# Mutating a minibinder against a Planctomycetes tail protein

The target was the tail protein from Planctomycetes bacterium RBG_16_43_13.

Target sequence: MAAGAWVFTYNALTKMLQAGFNFDSDTFKTALLLSTSNITTASTTYAGLSNEHANANGYTTGGIAVDLGVSGATGTKKVDVASDPVWTASGGSIVARWAVIYEVGGDVVCYCLLDSTPGDVTTTAGNTLTVATHASGVFTLA

Starting binder: SKKLEKAKAAAKKQMKDNKEWQEQQQKEAGGDTVVVPQGLNASALLDLAADGDEEDIEELQKMMAAA

Predicted complex (target, then binder):
């Protein structure tokens, strides 16, 4: 199984140009969405997303906090995740199609297919799902 | 469309690097880890966004997803 790369919404790119995100200090989370979600590159708010994984089976509505940070060298900056989110499935399976990074109380930053075939990723009870981000960050600016 | 063509060339290099990285990391991480490749370098996307070229942004990001 191979995840797709992070895809930015149009709104997120506009907000980056308008100082709408502070990737060092704003609060961000990664949430899981079902295959029936309305997520597209035209999405704006987290609240407007449909079909987030139910608050069940070891998943909590809203997902897991991901500390984003800005670092890197002169001429090449990155936005990175300090610790990758991990869900432990319990009482049933976690089944998801998409991961989304968003600002809490605000807007989607980016999203990806968990399996770019495409397909759902199923994590059975007692097992974990980790959404690991590239060592050089969610994205770079160079 | 010259700006878009240069962005596509850079994206193709990044797609190759992402694929190689992802294959290696997925081997090391095992089956319970979803290894997400890096999104497209923001310089190209932000240049297009500043001009309002959402169709071109969509085209570039679809290229990344099709790899």
């Amino acid at each position: 199984m191979a995840a797709g790369a992070w895809v930015f919404t149009y709104n997120a790119l506009t907000k980056m140009l308008q100082a709408g995100f502070n990737f060092d200090s704003d609060t961000f989370k990664t949430a899981l969405l079902l295959s029936t979600s309305n997520i597209t590159t035209a999405s704006t708010t987290y609240a407007g997303l449909s079909n987030e994984h139910a608050n069940a089976n070891g998943y909590t509505t809203g997902g897991i906090a991901v500390d984003l940070g800005v670092s890197g060298a002169t001429g090449t900056k990155k936005v990175d995740v300090a610790s990758d989110p991990v869900w432990t499935a319990s009482g049933g399976s976690i089944v998801a199609r998409w991961a989304v990074i968003y600002e809490v109380g605000g807007d989607v930053v980016c999203y990806c297919l968990l399996d770019s075939t495409p397909g759902d990723v199923t994590t059975t009870a007692g097992n974990t799902l980790t959404v690991a981000t590239h060592a050089s960050g969610v994205f770079t600016l160079a | 469309s010259k700006k878009l063509e240069k962005a596509k060339a850079a994206a193709k290099k990044q797609m190759k690097d992402n694929k190689e990285w992802q294959e290696q990391q997925q081997k090391e991480a095992g089956g319970d880890t979803v290894v997400v490749p890096q999104g497209l370098n923001a310089s190209a996307l932000l240049d297009l966004a500043a001009d309002g070229d959402e169709e071109d942004i969509e085209e570039l990001q679809k290229m990344m997803a099709a790899a």

Every structure and binding outcome here was predicted by computer, and none was measured.

## Q22W

Q22, in the binder's first helix, lay against target A2 and hydrogen-bonded to the backbone of target A3. Carrying Q22W, the binder formed a weaker predicted interaction than the starting design, which remained the incumbent. Tryptophan touched target M1 and A2 but lost the hydrogen bond, suggesting that this terminal loop favored a polar partner over added bulk.

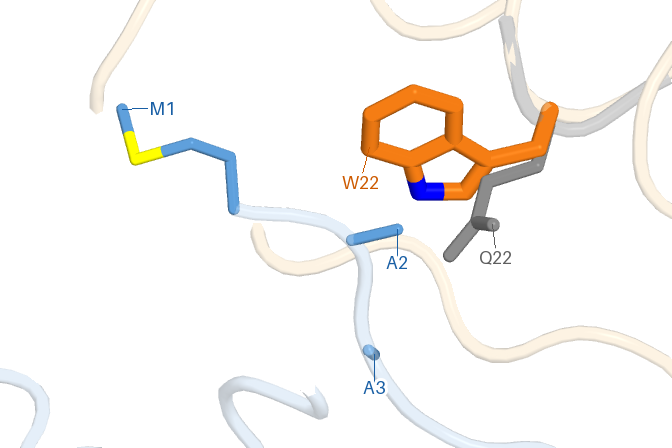
Q22W beside target M1, A2 and A3, with the old side chain gray, the new one orange and target residues blue. Throughout, dashed lines are the polar contacts of just the one model drawn; only those that persist from model to model count as bonds in the text.

## L40S

L40, in the loop after the binder's strand, only grazed target W6, F8 and F139. The L40S mutant was expected to bind less avidly than the incumbent. Serine grazed the same residues, but binder D32, Q38 and N41 lost hydrogen bonds to the target backbone. Leucine may have helped hold the loop in shape.

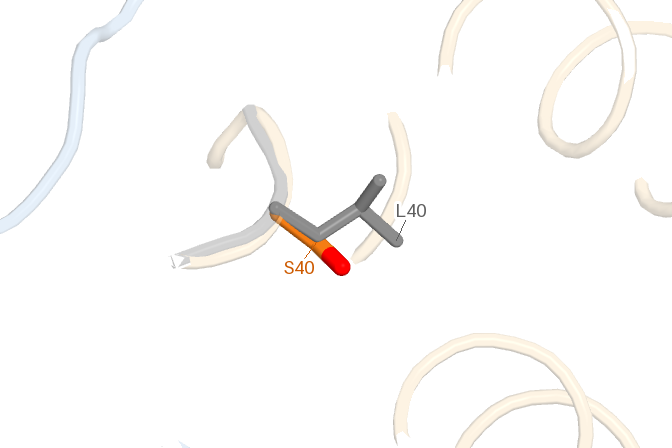
L40S, with no target residue near enough to be drawn.

## V35F and A42M

V35, on the binder's strand, brushed target A3 and A132. A42, in the second helix, touched target F139 and shared a backbone hydrogen bond with target T140. With V35F and A42M included, the binder outbound the incumbent in the prediction, and both were carried forward.

F35 settled against target A132. M42 kept the backbone bond and reached target F8, L13, M16, F139 and L141. Flexible, nonpolar methionine plausibly filled space that alanine had left empty, although neither mutation was tested alone.

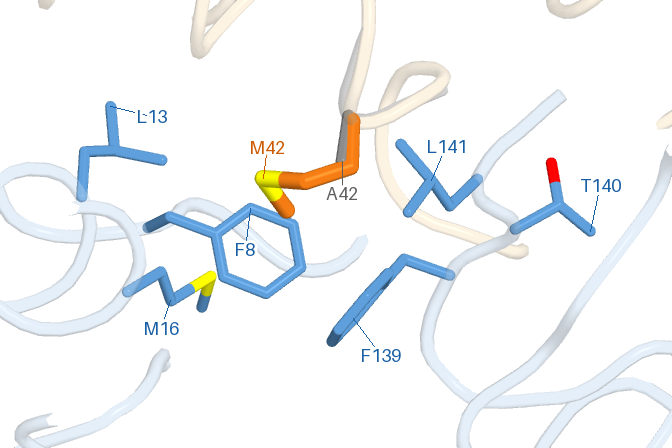
A42M among target F8, L13, M16, F139, T140 and L141.

## L45Q

L45, in the binder's second helix, rested on target F8 and L13. L45Q pushed predicted binding sharply downward. Glutamine made only glancing contact with target L13, and the binder shifted, its first helix finding new contacts while its strand lost some. A polar amide was probably a poor substitute on this hydrophobic patch.

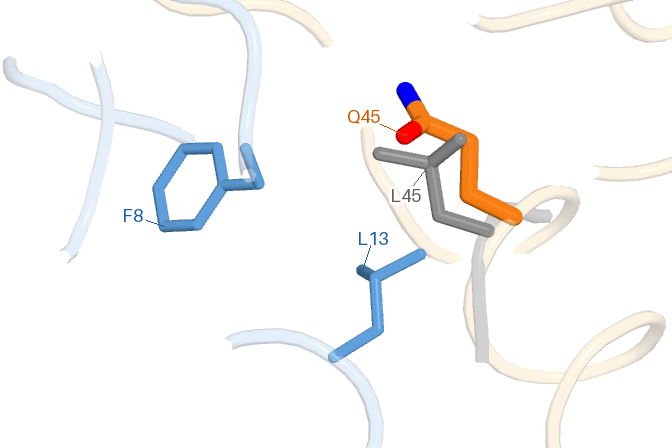
L45Q near target F8 and L13.

## L46A and Q61N

Binder L46, in the second helix, touched target L13 and L17. Binder Q61, in the third, touched target V7 and hydrogen-bonded to the backbone of target F8. Incorporating L46A and Q61N greatly reduced computed affinity.

N61 preserved the glutamine's interactions and added target T41, whereas A46 had no lasting contact and binder L45 lost target F8. The missing leucine was the likelier cause, but the pair did not isolate it.

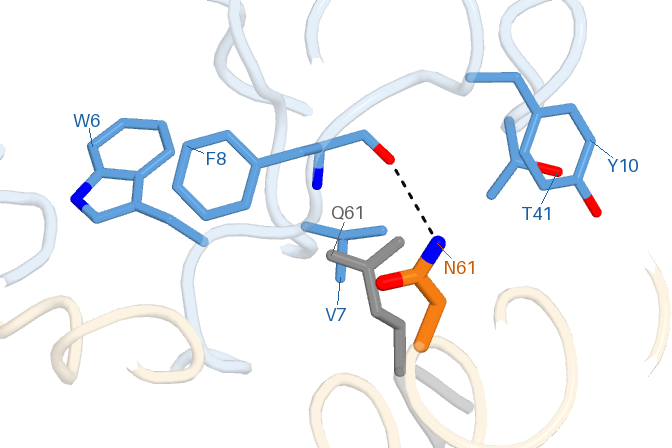
Q61N with target W6, V7, F8, Y10 and T41.

## V36I

V36, on the binder's strand, sat against target W6 and C112 and made backbone hydrogen bonds with target A132 and H134. In the modelled complex, the V36I variant bound about as favorably as the incumbent and was not adopted. Isoleucine retained these interactions and also reached target V131. Either branched, strand-favoring side chain apparently fitted.

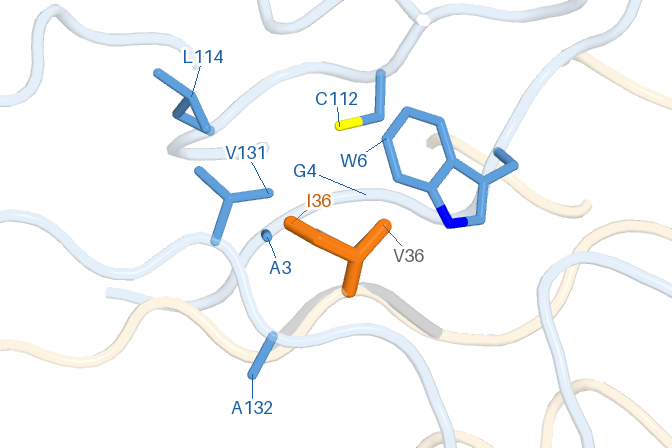
V36I amid target W6, C112, V131 and A132.

## S43A

S43, in the binder's second helix, hydrogen-bonded to the backbone of the target's last residue, A142. With S43A, the predicted interaction roughly matched that of the incumbent, which stayed in place. Alanine lost the bond and merely skimmed target L141 and A142. A bond to a chain end may have been worth little more than one to water.

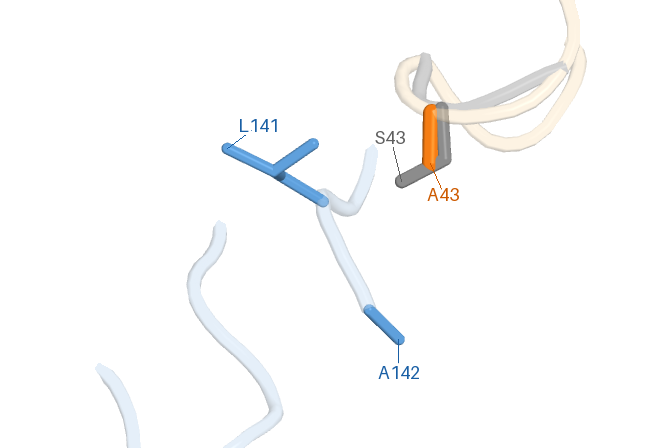
S43A beside target L141 and A142.

## N18Y

N18, in the binder's first helix, lightly touched target A5 and H134. The N18Y mutant was predicted to bind less avidly than the incumbent. Tyrosine leaned on target H134, but binder Q38 lost that residue and binder W21 lost target T133. Despite small gains elsewhere, the ring seemed to displace useful contacts.

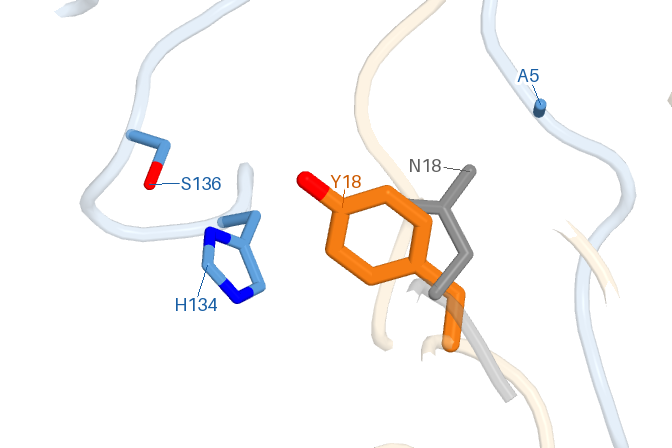
N18Y near target A5, H134 and S136.

## P37F

P37, just past the binder's strand, nestled against target A3, G4 and A5 and shared a backbone hydrogen bond with target W6. With P37F included, the binder fell far short of the incumbent in predicted binding. The complex could not be modelled reliably, so there were no new contacts to interpret. Proline's compact, rigid ring may have set a backbone shape that phenylalanine could not maintain.

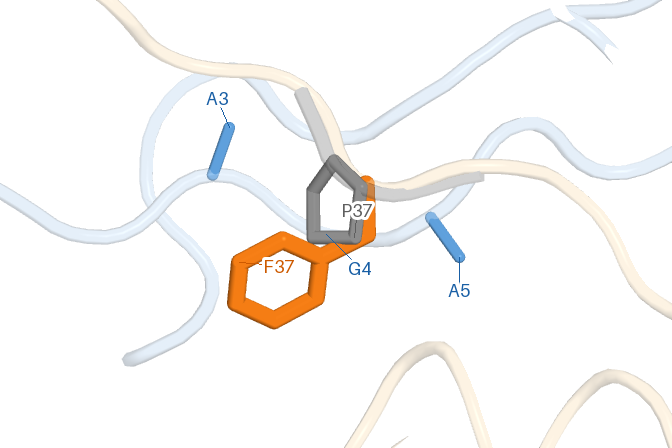
P37F with target A3, G4 and A5.

## A50R

A50, in the binder's second helix, was only marginally in contact with target L17. A50R left computed binding essentially where it was and was not kept. Arginine was just as loosely engaged with target L17, probably because its long, charged side chain could stay in solvent.

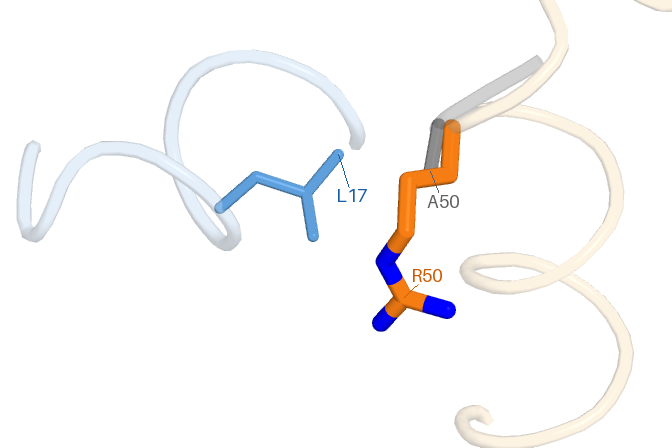
A50R near target L17.

## D32E

D32, in the loop before the binder's strand, touched and hydrogen-bonded to target T128 and made a backbone bond with target T130. Incorporating D32E reduced predicted affinity. Glutamate lost both bonds and only brushed those threonines. Since the charge was unchanged, the extra methylene likely spoiled the geometry.

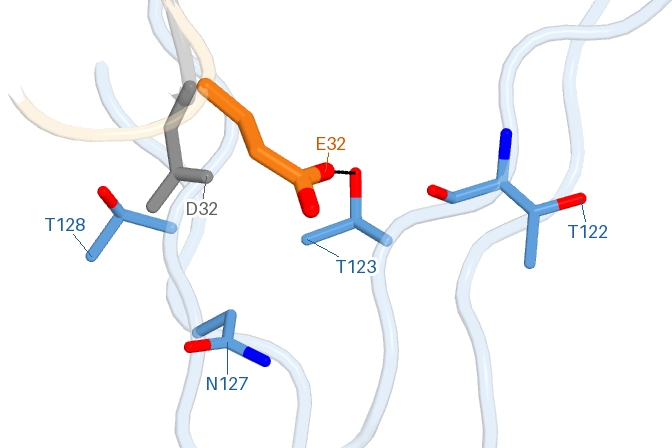
D32E near target T122, T123, N127 and T128.

## Q38R

Q38, in the loop after the binder's strand, lay against target H134, S136 and F139 and hydrogen-bonded to the backbone of target S136. In the modelled complex, the Q38R variant bound less favorably than the incumbent. Arginine kept the packing, reached target T140 and moved its hydrogen bond there. The added contact may not have repaid the cost of partly burying a charge beside target F139.

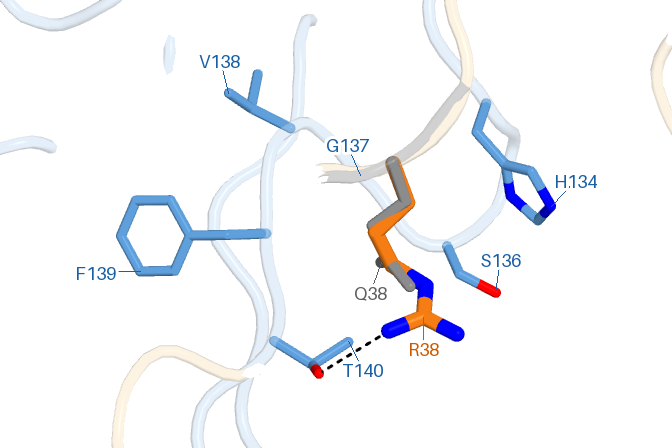
Q38R with target H134, S136, F139 and T140.

## V34Q

V34, on the binder's strand, touched target L114 and made backbone hydrogen bonds with target T130 and A132. Carrying V34Q, the binder formed a far weaker predicted interaction than the incumbent. Glutamine lay against target T130 and A132, without the backbone bonds or the contact with target L114. The binder shifted, and its T33 paired with target T128 and T130. Valine had probably held the strand in register.

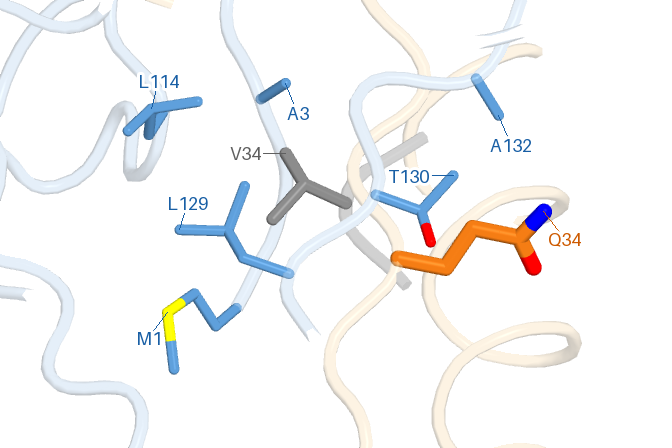
V34Q among target L114, L129, T130 and A132.

## D32N and Q38V

Binder D32 bonded to target T128 and T130, while binder Q38 touched target H134, S136 and F139 and bonded to the S136 backbone. The D32N and Q38V double mutant was expected to bind far less avidly than the incumbent.

N32 kept the backbone bond with target T130 but traded target T128 for T122 and T123. V38 kept the packing without the hydrogen bond, and binder P37 lost its backbone bond with target W6. Altered geometry at either end of the strand could have been responsible.

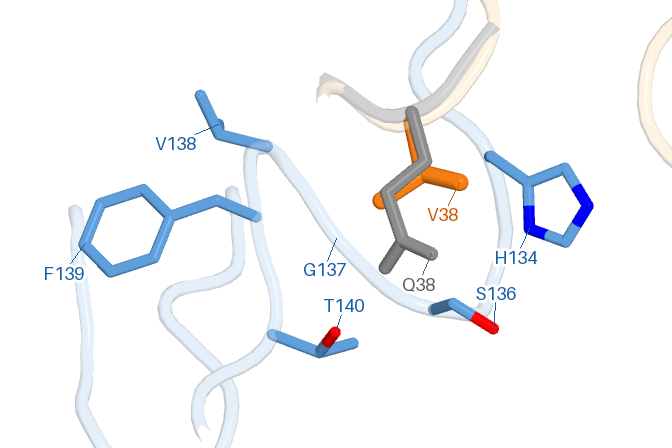
Q38V with target H134, S136, F139 and T140.

## V34R

Binder V34 met target L114 with its side chain and target T130 and A132 with its backbone. With V34R included, the binder underperformed the incumbent in the prediction. Like glutamine, arginine lay against target T130 and A132, lost the backbone pairing and shifted the binder. Both results pointed to a need for a compact hydrophobe, though the contacts did not explain why arginine cost less.

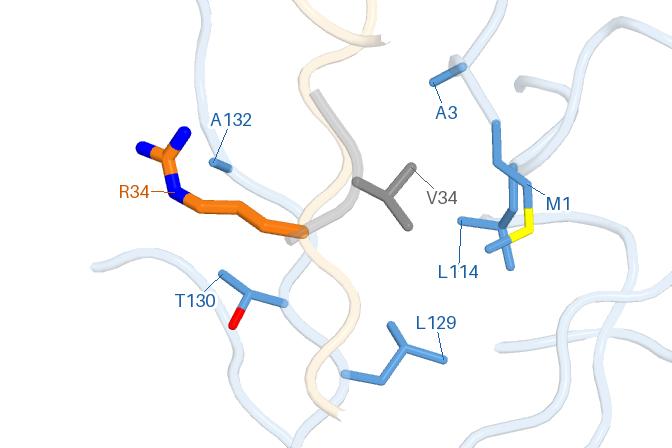
V34R among target L114, L129, T130 and A132.

## Q38L

Binder Q38 rested on target H134, S136 and F139, with a hydrogen bond to the S136 backbone. Q38L pushed predicted binding upward, and this mutant became the incumbent.

Leucine gave up the hydrogen bond but kept the packing and extended it to target T140. Binder F35 gained a backbone bond with target A3, while binder P37 and G39 lost theirs with target W6 and V138. Leucine plausibly offered arginine's coverage without its charge. The shorter valine had not reached target T140, though D32N confounded that comparison.

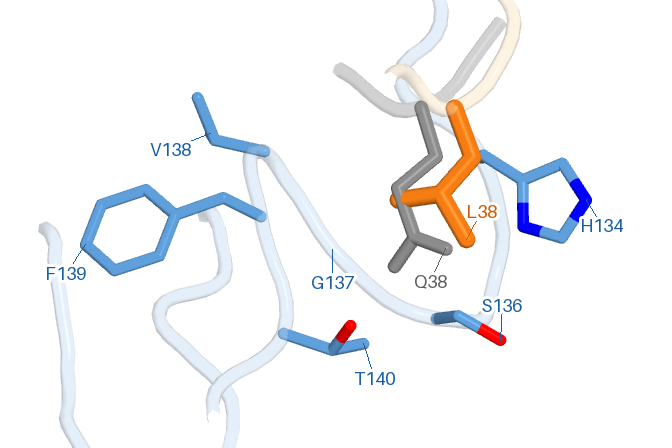
Q38L with target H134, S136, F139 and T140.

## A66N

A66, near the end of the binder's third helix, just grazed target S116. Incorporating A66N boosted computed affinity, and the mutation was carried forward. Asparagine only skimmed target L113 and S116, so its own contacts did not explain the gain. Binder M64 acquired a backbone hydrogen bond with target A5, hinting that the helix end had settled differently.

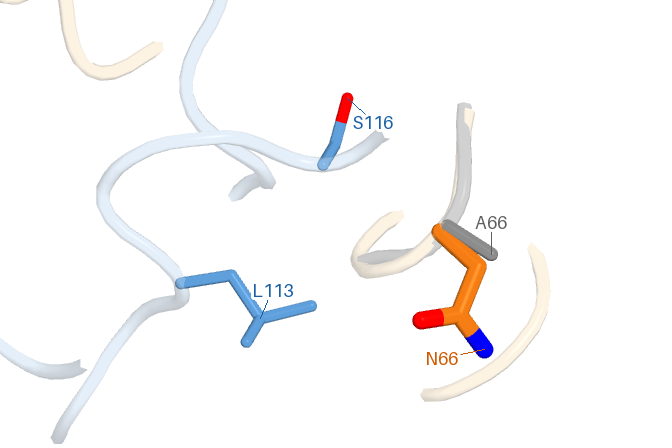
A66N near target L113 and S116.

## N18A and I57Y

Binder N18, in the first helix, brushed target H134, and binder I57, in the third, lay against target Y10 and L13. In the modelled complex, the variant with N18A and I57Y bound far less favorably than the incumbent.

A18 had no persistent contact. Y57 kept isoleucine's partners and hydrogen-bonded to the backbone of target F8, but binder V34 and V36 lost target A3, and binder N41 lost target L141. The larger ring may have disturbed the fit, although a role for N18A could not be excluded.

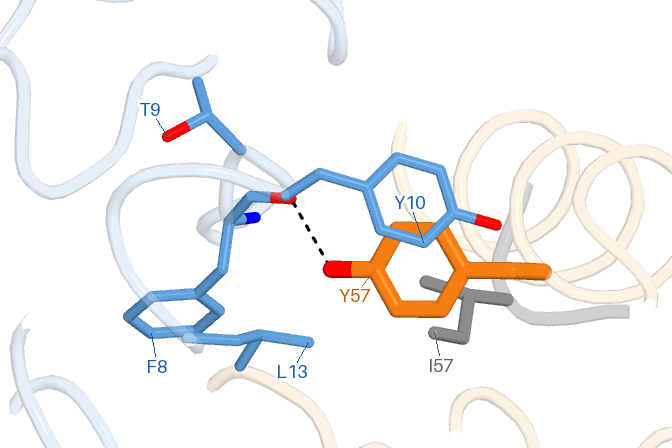
I57Y with target F8, T9, Y10 and L13.

## L46Y

L46, in the binder's second helix, covered target L13 and L17. Carrying L46Y, the binder formed a far weaker predicted interaction than the incumbent. Tyrosine touched both leucines and hydrogen-bonded to the backbone of target L13, but binder L45 and I57 lost their hold on that residue. The ring probably crowded out its neighbors. Together with the mutant containing L46A, this suggested a site sized for leucine.

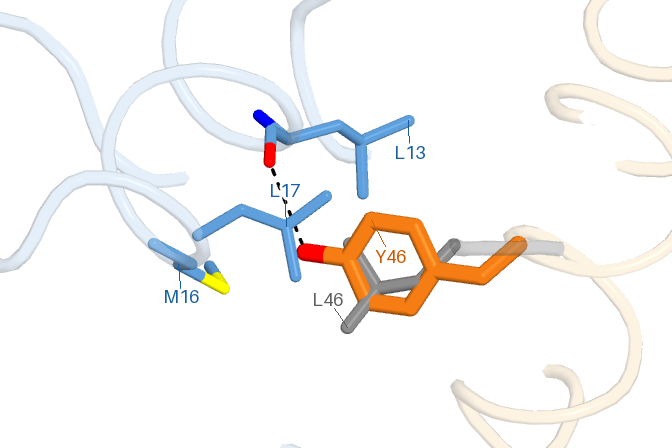
L46Y beside target L13, M16 and L17.

## The final design

The best design combined V35F, A42M, Q38L and A66N. It was predicted to bind far better than the starting binder, with a confidently modelled interface.

Final binder: SKKLEKAKAAAKKQMKDNKEWQEQQQKEAGGDTVFVPLGLNMSALLDLAADGDEEDIEELQKMMANA

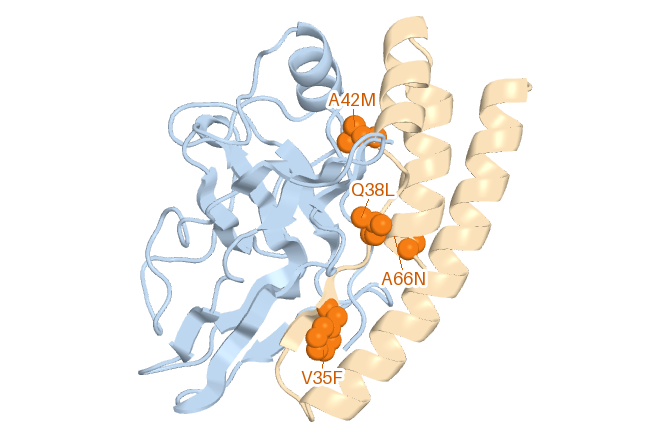
The final complex, with the target pale blue, the binder pale orange and side chains that differ from the start shown as orange spheres.

## What the predictions favored against this target

The predictions favored a binder strand paired with the target backbone from T130 to H134. That strand needed compact hydrophobes: valine at binder position 34, facing target L114, and valine or isoleucine at 36, facing target W6 and C112. Just beyond it, they favored proline at 37, leucine at 38 against target H134 and F139, and leucine at 40, probably for loop shape.

They also favored nonpolar cover for the patch around target F8, Y10, L13, M16 and L17, supplied by binder M42, L45, L46 and I57. The case for M42 was shared with F35, and that for I57 rested on a double mutant. At the edges, binder Q22 and D32 were preferred over longer or bulkier replacements, and N66 over alanine, while positions 43 and 50 tolerated the changes tried.

The changes to avoid were polar or charged side chains at binder positions 34 and 45, arginine at 38, and large rings at 18, 22, 37, 46 and possibly 57. A new hydrogen bond was no guarantee of better predicted binding, especially when neighboring residues lost their packing.